The target is the tail assembly protein Gp24 of Mycobacterium phage L5. Its binding site is a largely hydrophobic surface formed by several helices, with charged side chains around the rim and an acidic loop at one end.

The target's sequence: MTNVFTIDAFREEVKKKYAPVLIGLSDDVTVELKPLLKLGQKAREAVVEVFKEFADIPDLEEDDDDELVDEYSLQVCDIIAKAFRLIATKPKKLIAALDEEPDPRIRAELYAAVLNTWKRETQLGEAAPSPS

The starting design, a 64-residue minibinder with three helices: MKLFGFDKVEILRFVSLLYAEVNDDATNEEVRDFMSDIISKVKNEKTKKKLSEYFSEFIEKFEQ

This is the structural model for those sequences.
């Protein structure tokens, strides 16, 4: 059997680069995260600068108490929220839904989960046509 | 020490890929300067070391 690449397979691979990431908040409420290719150049540059801000957050130390861990967690949320304001179609709804979690540590993990999904689905820079 | 599902080193590695994608006309020197700037901002020596190792491999590949 011969391996044949089709125009439809190429079309689907190209469309993945333009597809939004869909985040369900509750009951049929969905927020879209724009793929990198749908951001304008200024927004793309701003996302780079926002991610650089993680370099400025001091790392947690092994002996840091709960208050320092909570402060670190809230700093993480603040930076990721800036990214959502640049990439999400309804950033206020997304942020409000995530901020319903009162525990700063859990809240930061939720923020990170959404951001990591966007990072993973963006497929930065190395995509080849997929057989599926 | 780190939040579950959040890895500062991984995100900073991702930002170097993002920088190169956003600035497709960047020179090798501009990419190196961007990465050096990131390393200079990081205070934790273990984190600096991990980033330096990644960026050294990337810079070597980029200069070839």
């Amino acid at each position: 059997m011969t391996n044949v690449f089709t125009i439809d397979a190429f079309r689907e691979e190209v469309k993945k680069k333009y597809a939004p990431v869909l985040i369900g908040l509750s009951d049929d409420v969905t927020v879209e995260l724009k793929p990198l290719l749908k951001l304008g150049q200024k927004a793309r540059e701003a996302v780079v600068e926002v991610f650089k801000e993680f370099a400025d957050i001091p790392d947690l130390e092994e002996d840091d108490d709960d208050e320092l861990v909570d402060e670190y967690s809230l700093q993480v949320c603040d930076i990721i929220a800036k990214a959502f304001r640049l990439i999400a179609t309804k950033p206020k709804k997304l942020i409000a839904a995530l901020d319903e979690e009162p525990d700063p540590r859990i809240r930061a993990e939720l923020y990170a989960a959404v951001l990591n999904t966007w990072k993973r689905e963006t497929q930065l820079g190395e995509a080849a046509p997929s057989p599926s | 020490m780190k939040l579950f599902g959040f890895d500062k080193v991984e995100i900073l590695r991702f930002v170097s890929l993002l920088y190169a994608e956003v600035n497709d006309d960047a020179t090798n020197e501009e990419v190196r300067d961007f990465m050096s700037d990131i390393i200079s901002k990081v205070k934790n020596e273990k984190t600096k070391k991990k980033l330096s190792e990644y960026f050294s491999e990337f810079i070597e590949k980029f200069e070839q």

All structures and binding outcomes here are computed, and none has been measured. Substitutions are always in the binder, and each variant is compared with the working design, the best so far.

What happens with V22->L and D37->E? In helix 1, V22 lies against target R44 and makes a backbone hydrogen bond to target Q41; in helix 2, D37 forms a salt bridge with target K52. Predicted binding is weaker, and both are dropped. E37 keeps the bridge, while L22 reaches target E45 but loses the hydrogen bond, making leucine the likelier cause, though it is not tested alone.

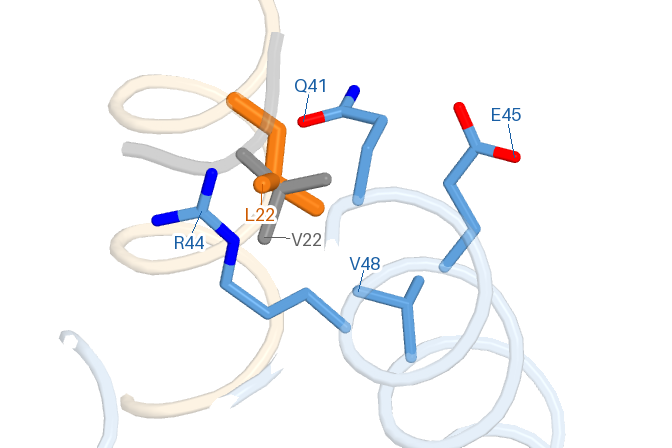
V22->L beside target Q41, R44 and E45, with the old side chain gray, the new one orange and target residues blue. Throughout, dashed lines are the polar contacts of just the one model drawn; the text counts only contacts that most of the models share.

How about F4->E with K8->W? F4, in the N-terminal loop, grazes target E109. K8, in helix 1, pairs with target D59, touches target A55 and hydrogen-bonds to the target backbone at F54 and I57. Predicted affinity falls sharply, and the pair is discarded. The binder cannot be placed reliably, so its new contacts are unknown. Losing lysine's polar anchoring could be responsible, as could putting an acid near target E109.

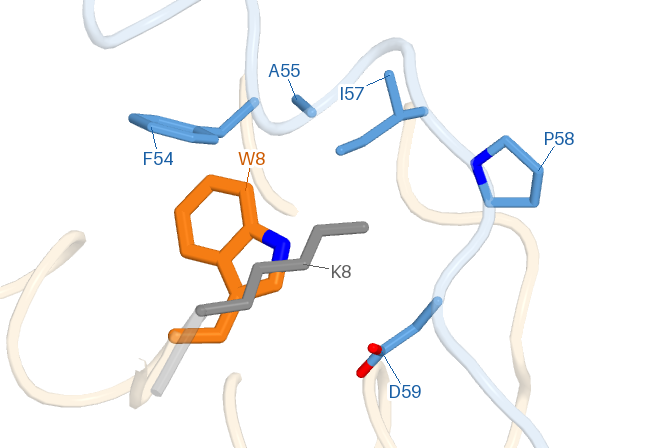
K8->W with target F54, A55, I57 and D59.

What does E21->V do, where helix 1 rests on target L36 and L124? Predicted binding is reduced, so glutamate stays. Valine meets target A127 and A128 instead, and the salt bridge from binder E10 to target K119 disappears. The new contacts apparently do not repay those lost.

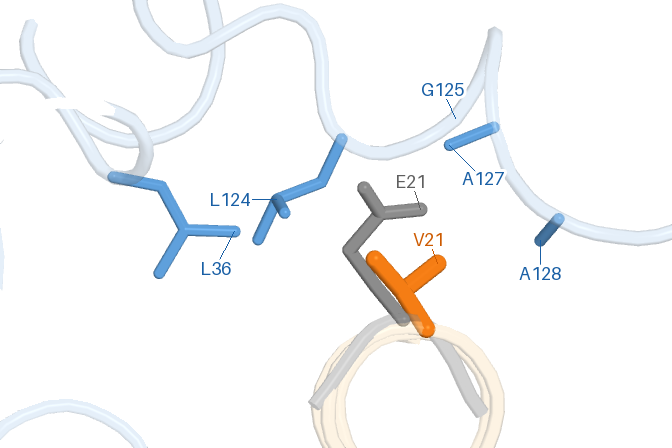
E21->V among target L36, L124, A127 and A128.

Does N44->H matter, at a loop position touching target D59? Predicted binding is essentially unchanged, and asparagine stays. Histidine touches the same aspartate, which suggests that either polar side chain can serve.

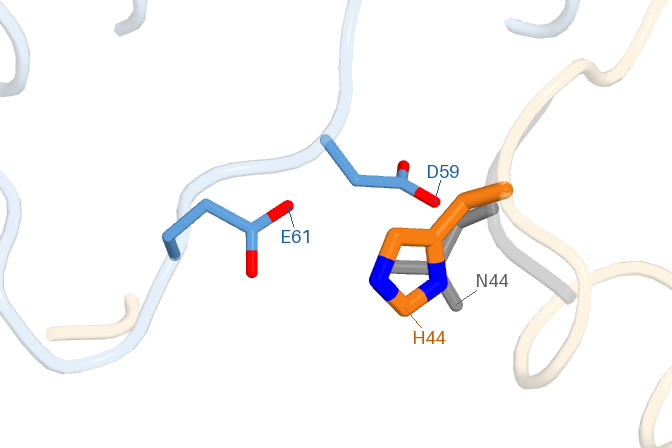
N44->H near target D59 and E61.

What of N23->Y, just past helix 1, where asparagine has no steady target partner? Predicted binding is improved, and Y23 enters the working design. Tyrosine lies against target E45, and binder I11 gains contact with target K119. The larger side chain probably extends the interface to a rim that asparagine cannot cover.

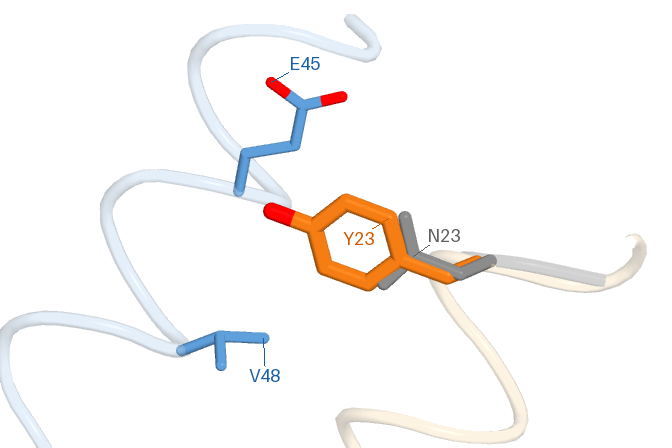
N23->Y beside target E45 and V48.

How do M1->T, K2->Y, F6->Y and N44->K fare together? M1 and K2 skim the target's acidic loop, F6 nestles among target F54, Y72, V76 and A112, and N44 touches target D59. The variant scores below the working design and is set aside. K44 adds a salt bridge to target E61, but Y6 loses target Y72 and A112. A hydroxyl may suit that hydrophobic pocket poorly, although no substitution is isolated here.

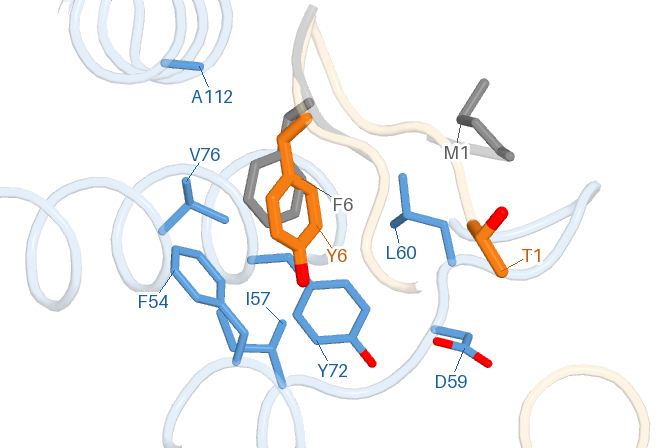
F6->Y and M1->T with target F54, D59, Y72, V76 and A112.

What follows from I11->F, where helix 1 meets target F54 and K119? Predicted affinity holds about level, and isoleucine remains. The ring adds target F51 and L115, but binder G5 loses its backbone hydrogen bond to target N116, and binder F6 loses target F54. The extra packing seems to be offset in the neighboring loop.

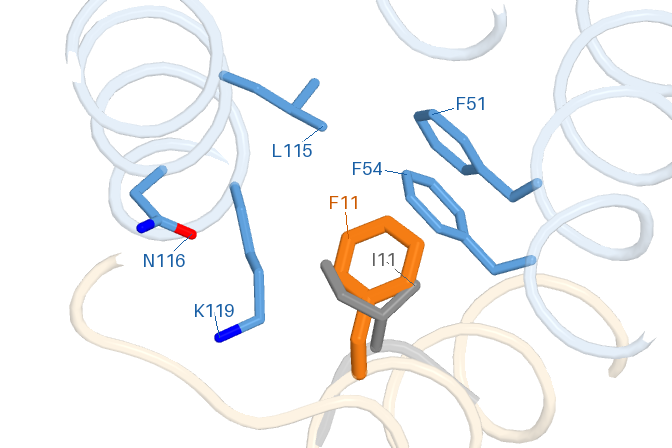
I11->F among target F51, F54, L115 and K119.

And if E10->Y comes with Y23->R? E10, in helix 1, forms a salt bridge with target K119, and Y23 covers target E45. The result is a large predicted loss, and neither is kept. Y10 only brushes target K119 and P131, while R23 finds no steady partner. Giving up the charge pair and the rim contact together probably explains the drop, in unknown shares.

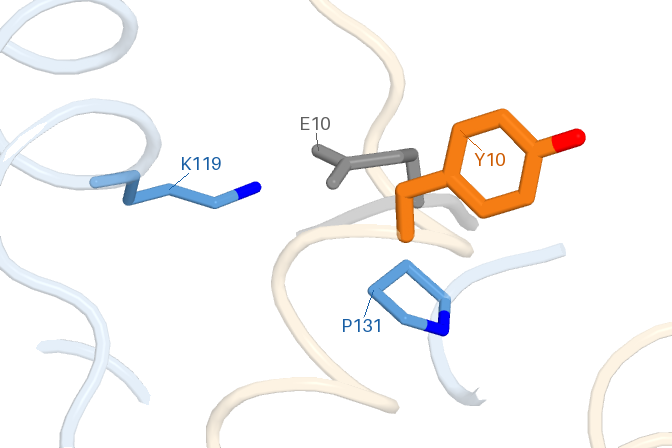
E10->Y near target K119 and P131.

What is the effect of F4->P with E45->K? F4 leans on target E109, while the binder's E45, in helix 3, makes no lasting target contact. Predicted binding stays about the same, and the working design stands. Proline still meets target E109 and the lysine remains unengaged, consistent with little change at either position.

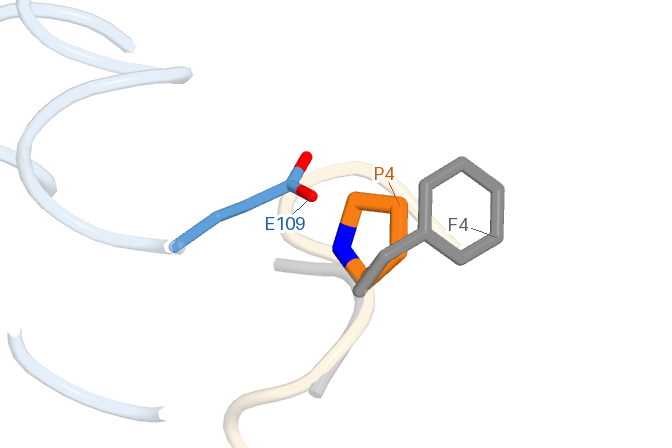
F4->P beside target E109.

How does F4->P behave alongside Y19->F? F4 touches target E109, and Y19, in helix 1, just reaches target V48. There is no clear predicted gain or loss, so neither is adopted. Both replacements keep those contacts, suggesting that the hydroxyl of binder Y19 contributes little.

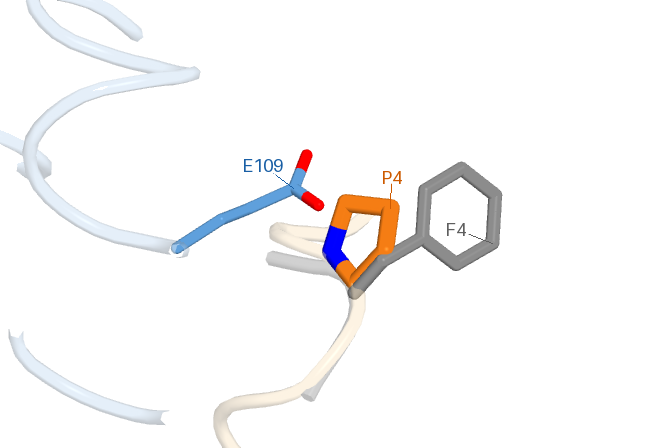
F4->P with target E109.

What comes of M1->Q, V15->A, M35->Q and E57->R? M1 grazes the target's acidic loop and V69, and binder V15, in helix 1, contacts target V48 and F51. Binder M35 and E57, in helices 2 and 3, have no steady target contacts. Predicted affinity rises, and all four carry forward. A15 retains target F51, which binder I11 and L18 now also reach; the other new residues make no stable contact. A smaller side chain may let helix 1 settle around that ring, but the credit cannot be assigned to alanine alone.

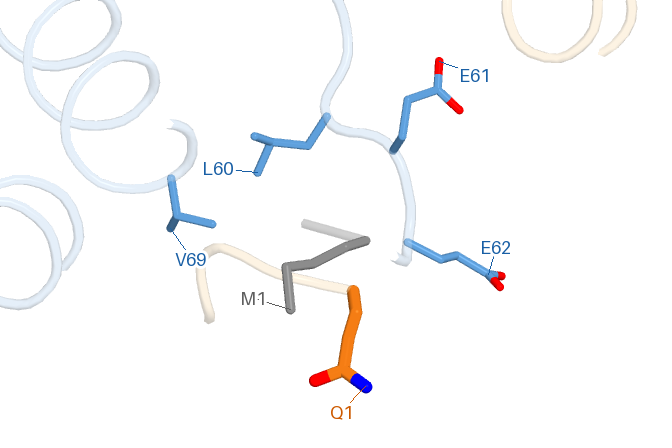
M1->Q near target L60, E61, E62 and V69.

Where does F4->L lead, given that phenylalanine rests on target E109? The variant scores about level with the working design and is not kept. Leucine reaches target Y72, S73, V76 and A108, while binder L3 lets go of target Y72, R105 and A108. One leucine appears simply to take over from its neighbor.

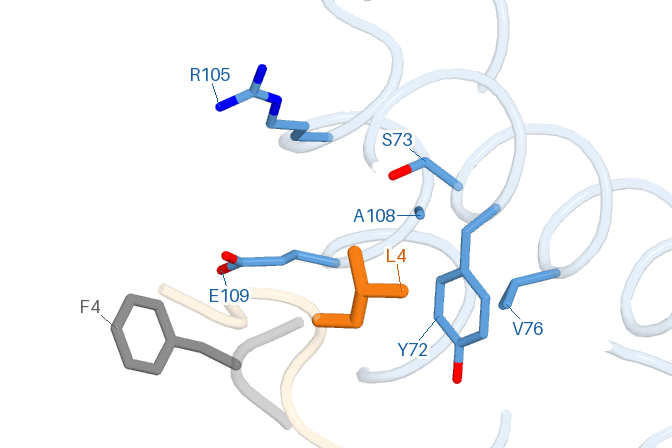
F4->L among target Y72, S73, V76, A108 and E109.

What about F4->P with K41->R? F4 meets target E109, while K41, in helix 2, touches target A55 and pairs with target D56. Predicted binding is slightly stronger, and both join the working design. Those contacts persist, R41 adds packing against target K52 despite their like charges, and binder K2 gains packing against target E62. These additions may explain the small gain, but neither substitution is tested alone.

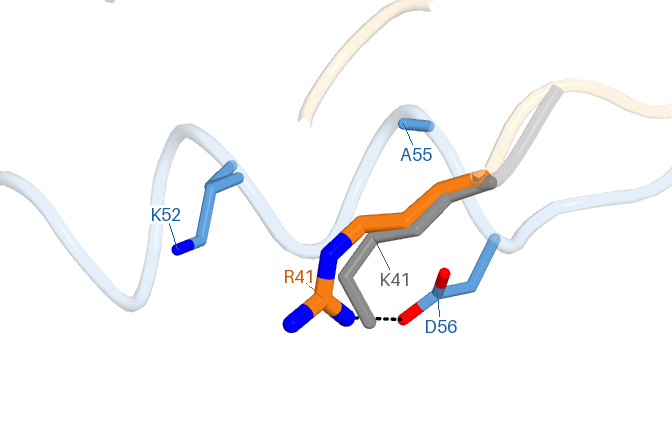
K41->R beside target K52, A55 and D56.

How does the interface respond to L17->K, where helix 1 touches target L124? Predicted binding is about unchanged, and leucine stays. The lysine and binder R13 both form salt bridges with target E126, but binder F14 and L18 lose target L124. Charge pairing seems to be traded evenly for hydrophobic packing.

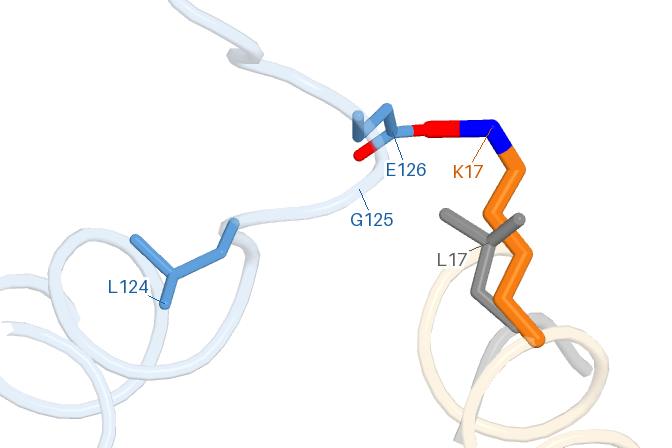
L17->K near target L124, G125 and E126.

What if I11->M accompanies R41->K? I11 now sits against target F51 and F54, and R41 against target K52, A55 and D56. Predicted affinity barely moves, so the working design is retained. Methionine adds target L115, and lysine keeps arginine's partners, including the salt bridge. Any advantage of arginine over lysine therefore looks small.

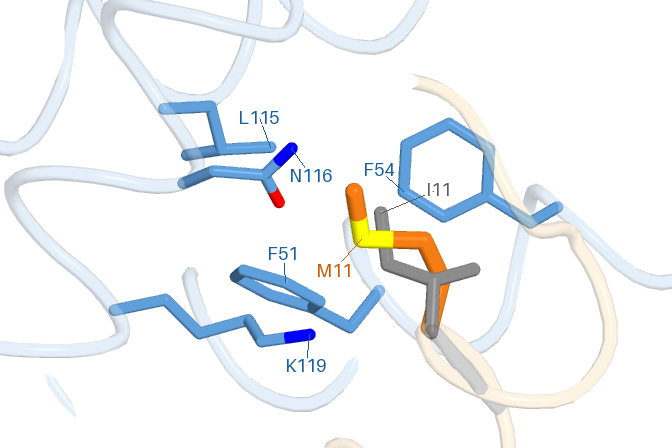
I11->M among target F51, F54 and L115.

What do K2->Y, G5->M, I11->Y and R41->Q do together? K2 hydrogen-bonds to the backbone of the target's acidic loop, G5 bonds through its own backbone to target N116, I11 contacts target F51 and F54, and R41 pairs with target D56. Predicted binding is much the same, and none is adopted. Y2 reaches target L60 and V69, M5 adds target E109 and A113, and Y11 hydrogen-bonds to target N116, but Q41 loses the salt bridge. Gains and losses may cancel.

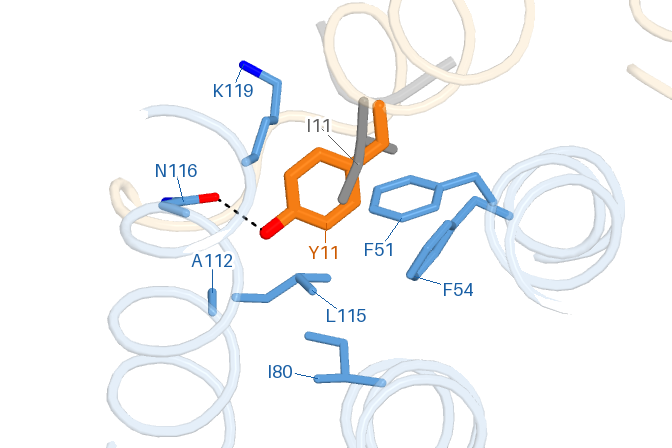
I11->Y among target F51, F54, L115, N116 and K119.

Does K61->E make a difference, at a helix 3 position with no steady target contact? The variant scores alongside the working design, and lysine remains. Glutamate touches target A128 and P129, near the target's C-terminus. That tail is plausibly too mobile for such contacts to count for much.

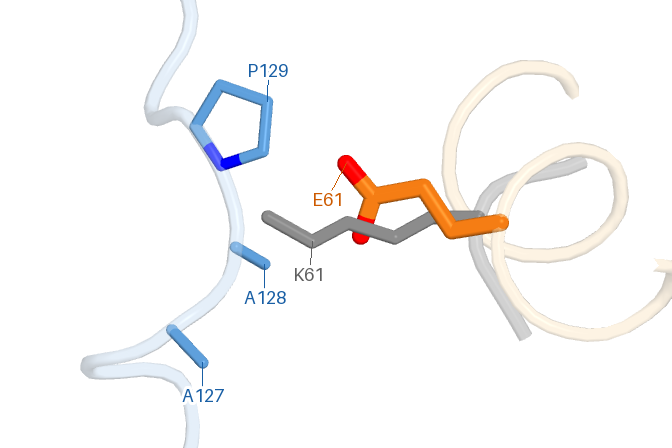
K61->E near target A127, A128 and P129.

How does E21->T turn out, with glutamate now resting on target L124? Predicted affinity is about unchanged, and glutamate is kept. Threonine preserves that contact, which valine lost. Since the two have similar shapes, polarity or the retained contact may matter more than length, though they are tested in different working designs.

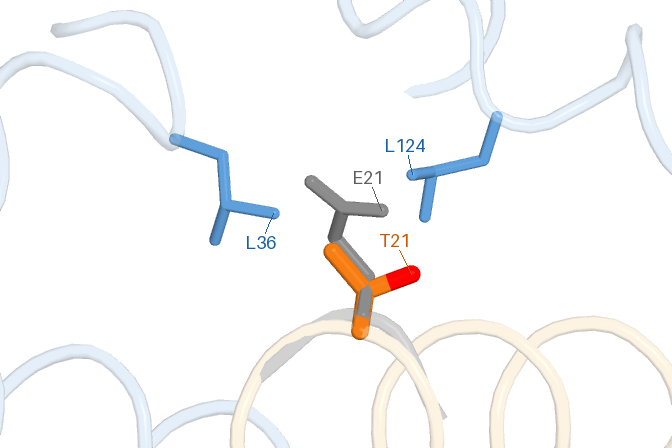
E21->T beside target L36 and L124.

What happens with F14->V, where a helix 1 ring lies among target F51, W118, K119 and L124? Predicted binding shows no clear change, and phenylalanine stays. Valine keeps only target F51 and K119. New contacts elsewhere, such as binder F6 with target A112, may compensate, but the contacts do not fully explain this tolerance.

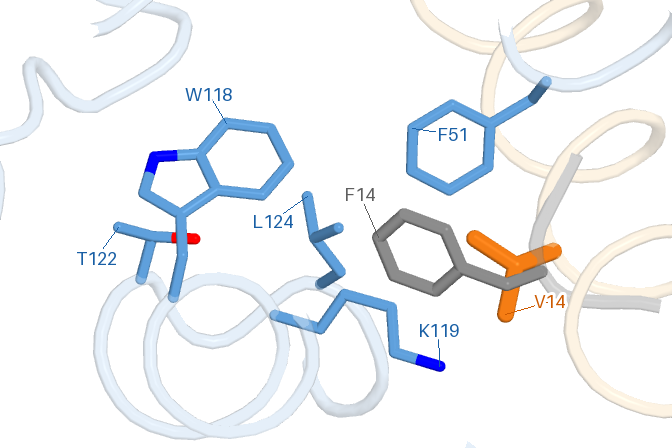
F14->V among target F51, W118, K119 and L124.

The best design overall carries M1->Q, F4->P, V15->A, N23->Y, M35->Q, K41->R and E57->R, and its predicted binding is far stronger than the starting design's.

Its sequence: QKLPGFDKVEILRFASLLYAEVYDDATNEEVRDFQSDIISRVKNEKTKKKLSEYFSRFIEKFEQ

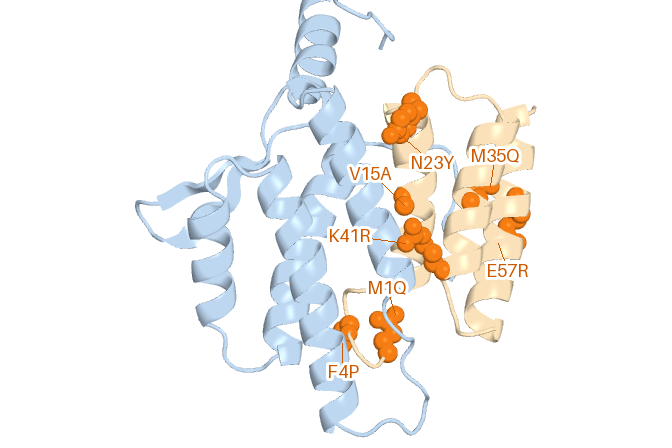
The whole final complex, with the target pale blue, the binder pale orange and side chains that differ from the start as orange spheres.

What, then, does this target want? The predictions favor a hydrophobic face on helix 1, with binder I11, L12, F14, A15 and L18 covering the patch around target F51 and F54, and binder L3 and F6 reaching target Y72. Position 11 accepts larger side chains and position 14 a smaller one, without predicted gain, while alanine at 15 belongs to a favored combination. At the rim, the predictions favor valine at binder position 22 and tyrosine at 23.

Around this core, the favored design matches charges: binder K8 with target D59, binder D37 with target K52, and a basic residue at binder position 41 with target D56. The predictions argue against valine at binder position 21. Less certainly, because these substitutions come in groups, they also disfavor an acid at 4, tyrosine at 6, aromatics in place of K8 or E10, leucine at 22 and arginine at 23. Added contacts tend to bring no predicted gain when they displace existing ones.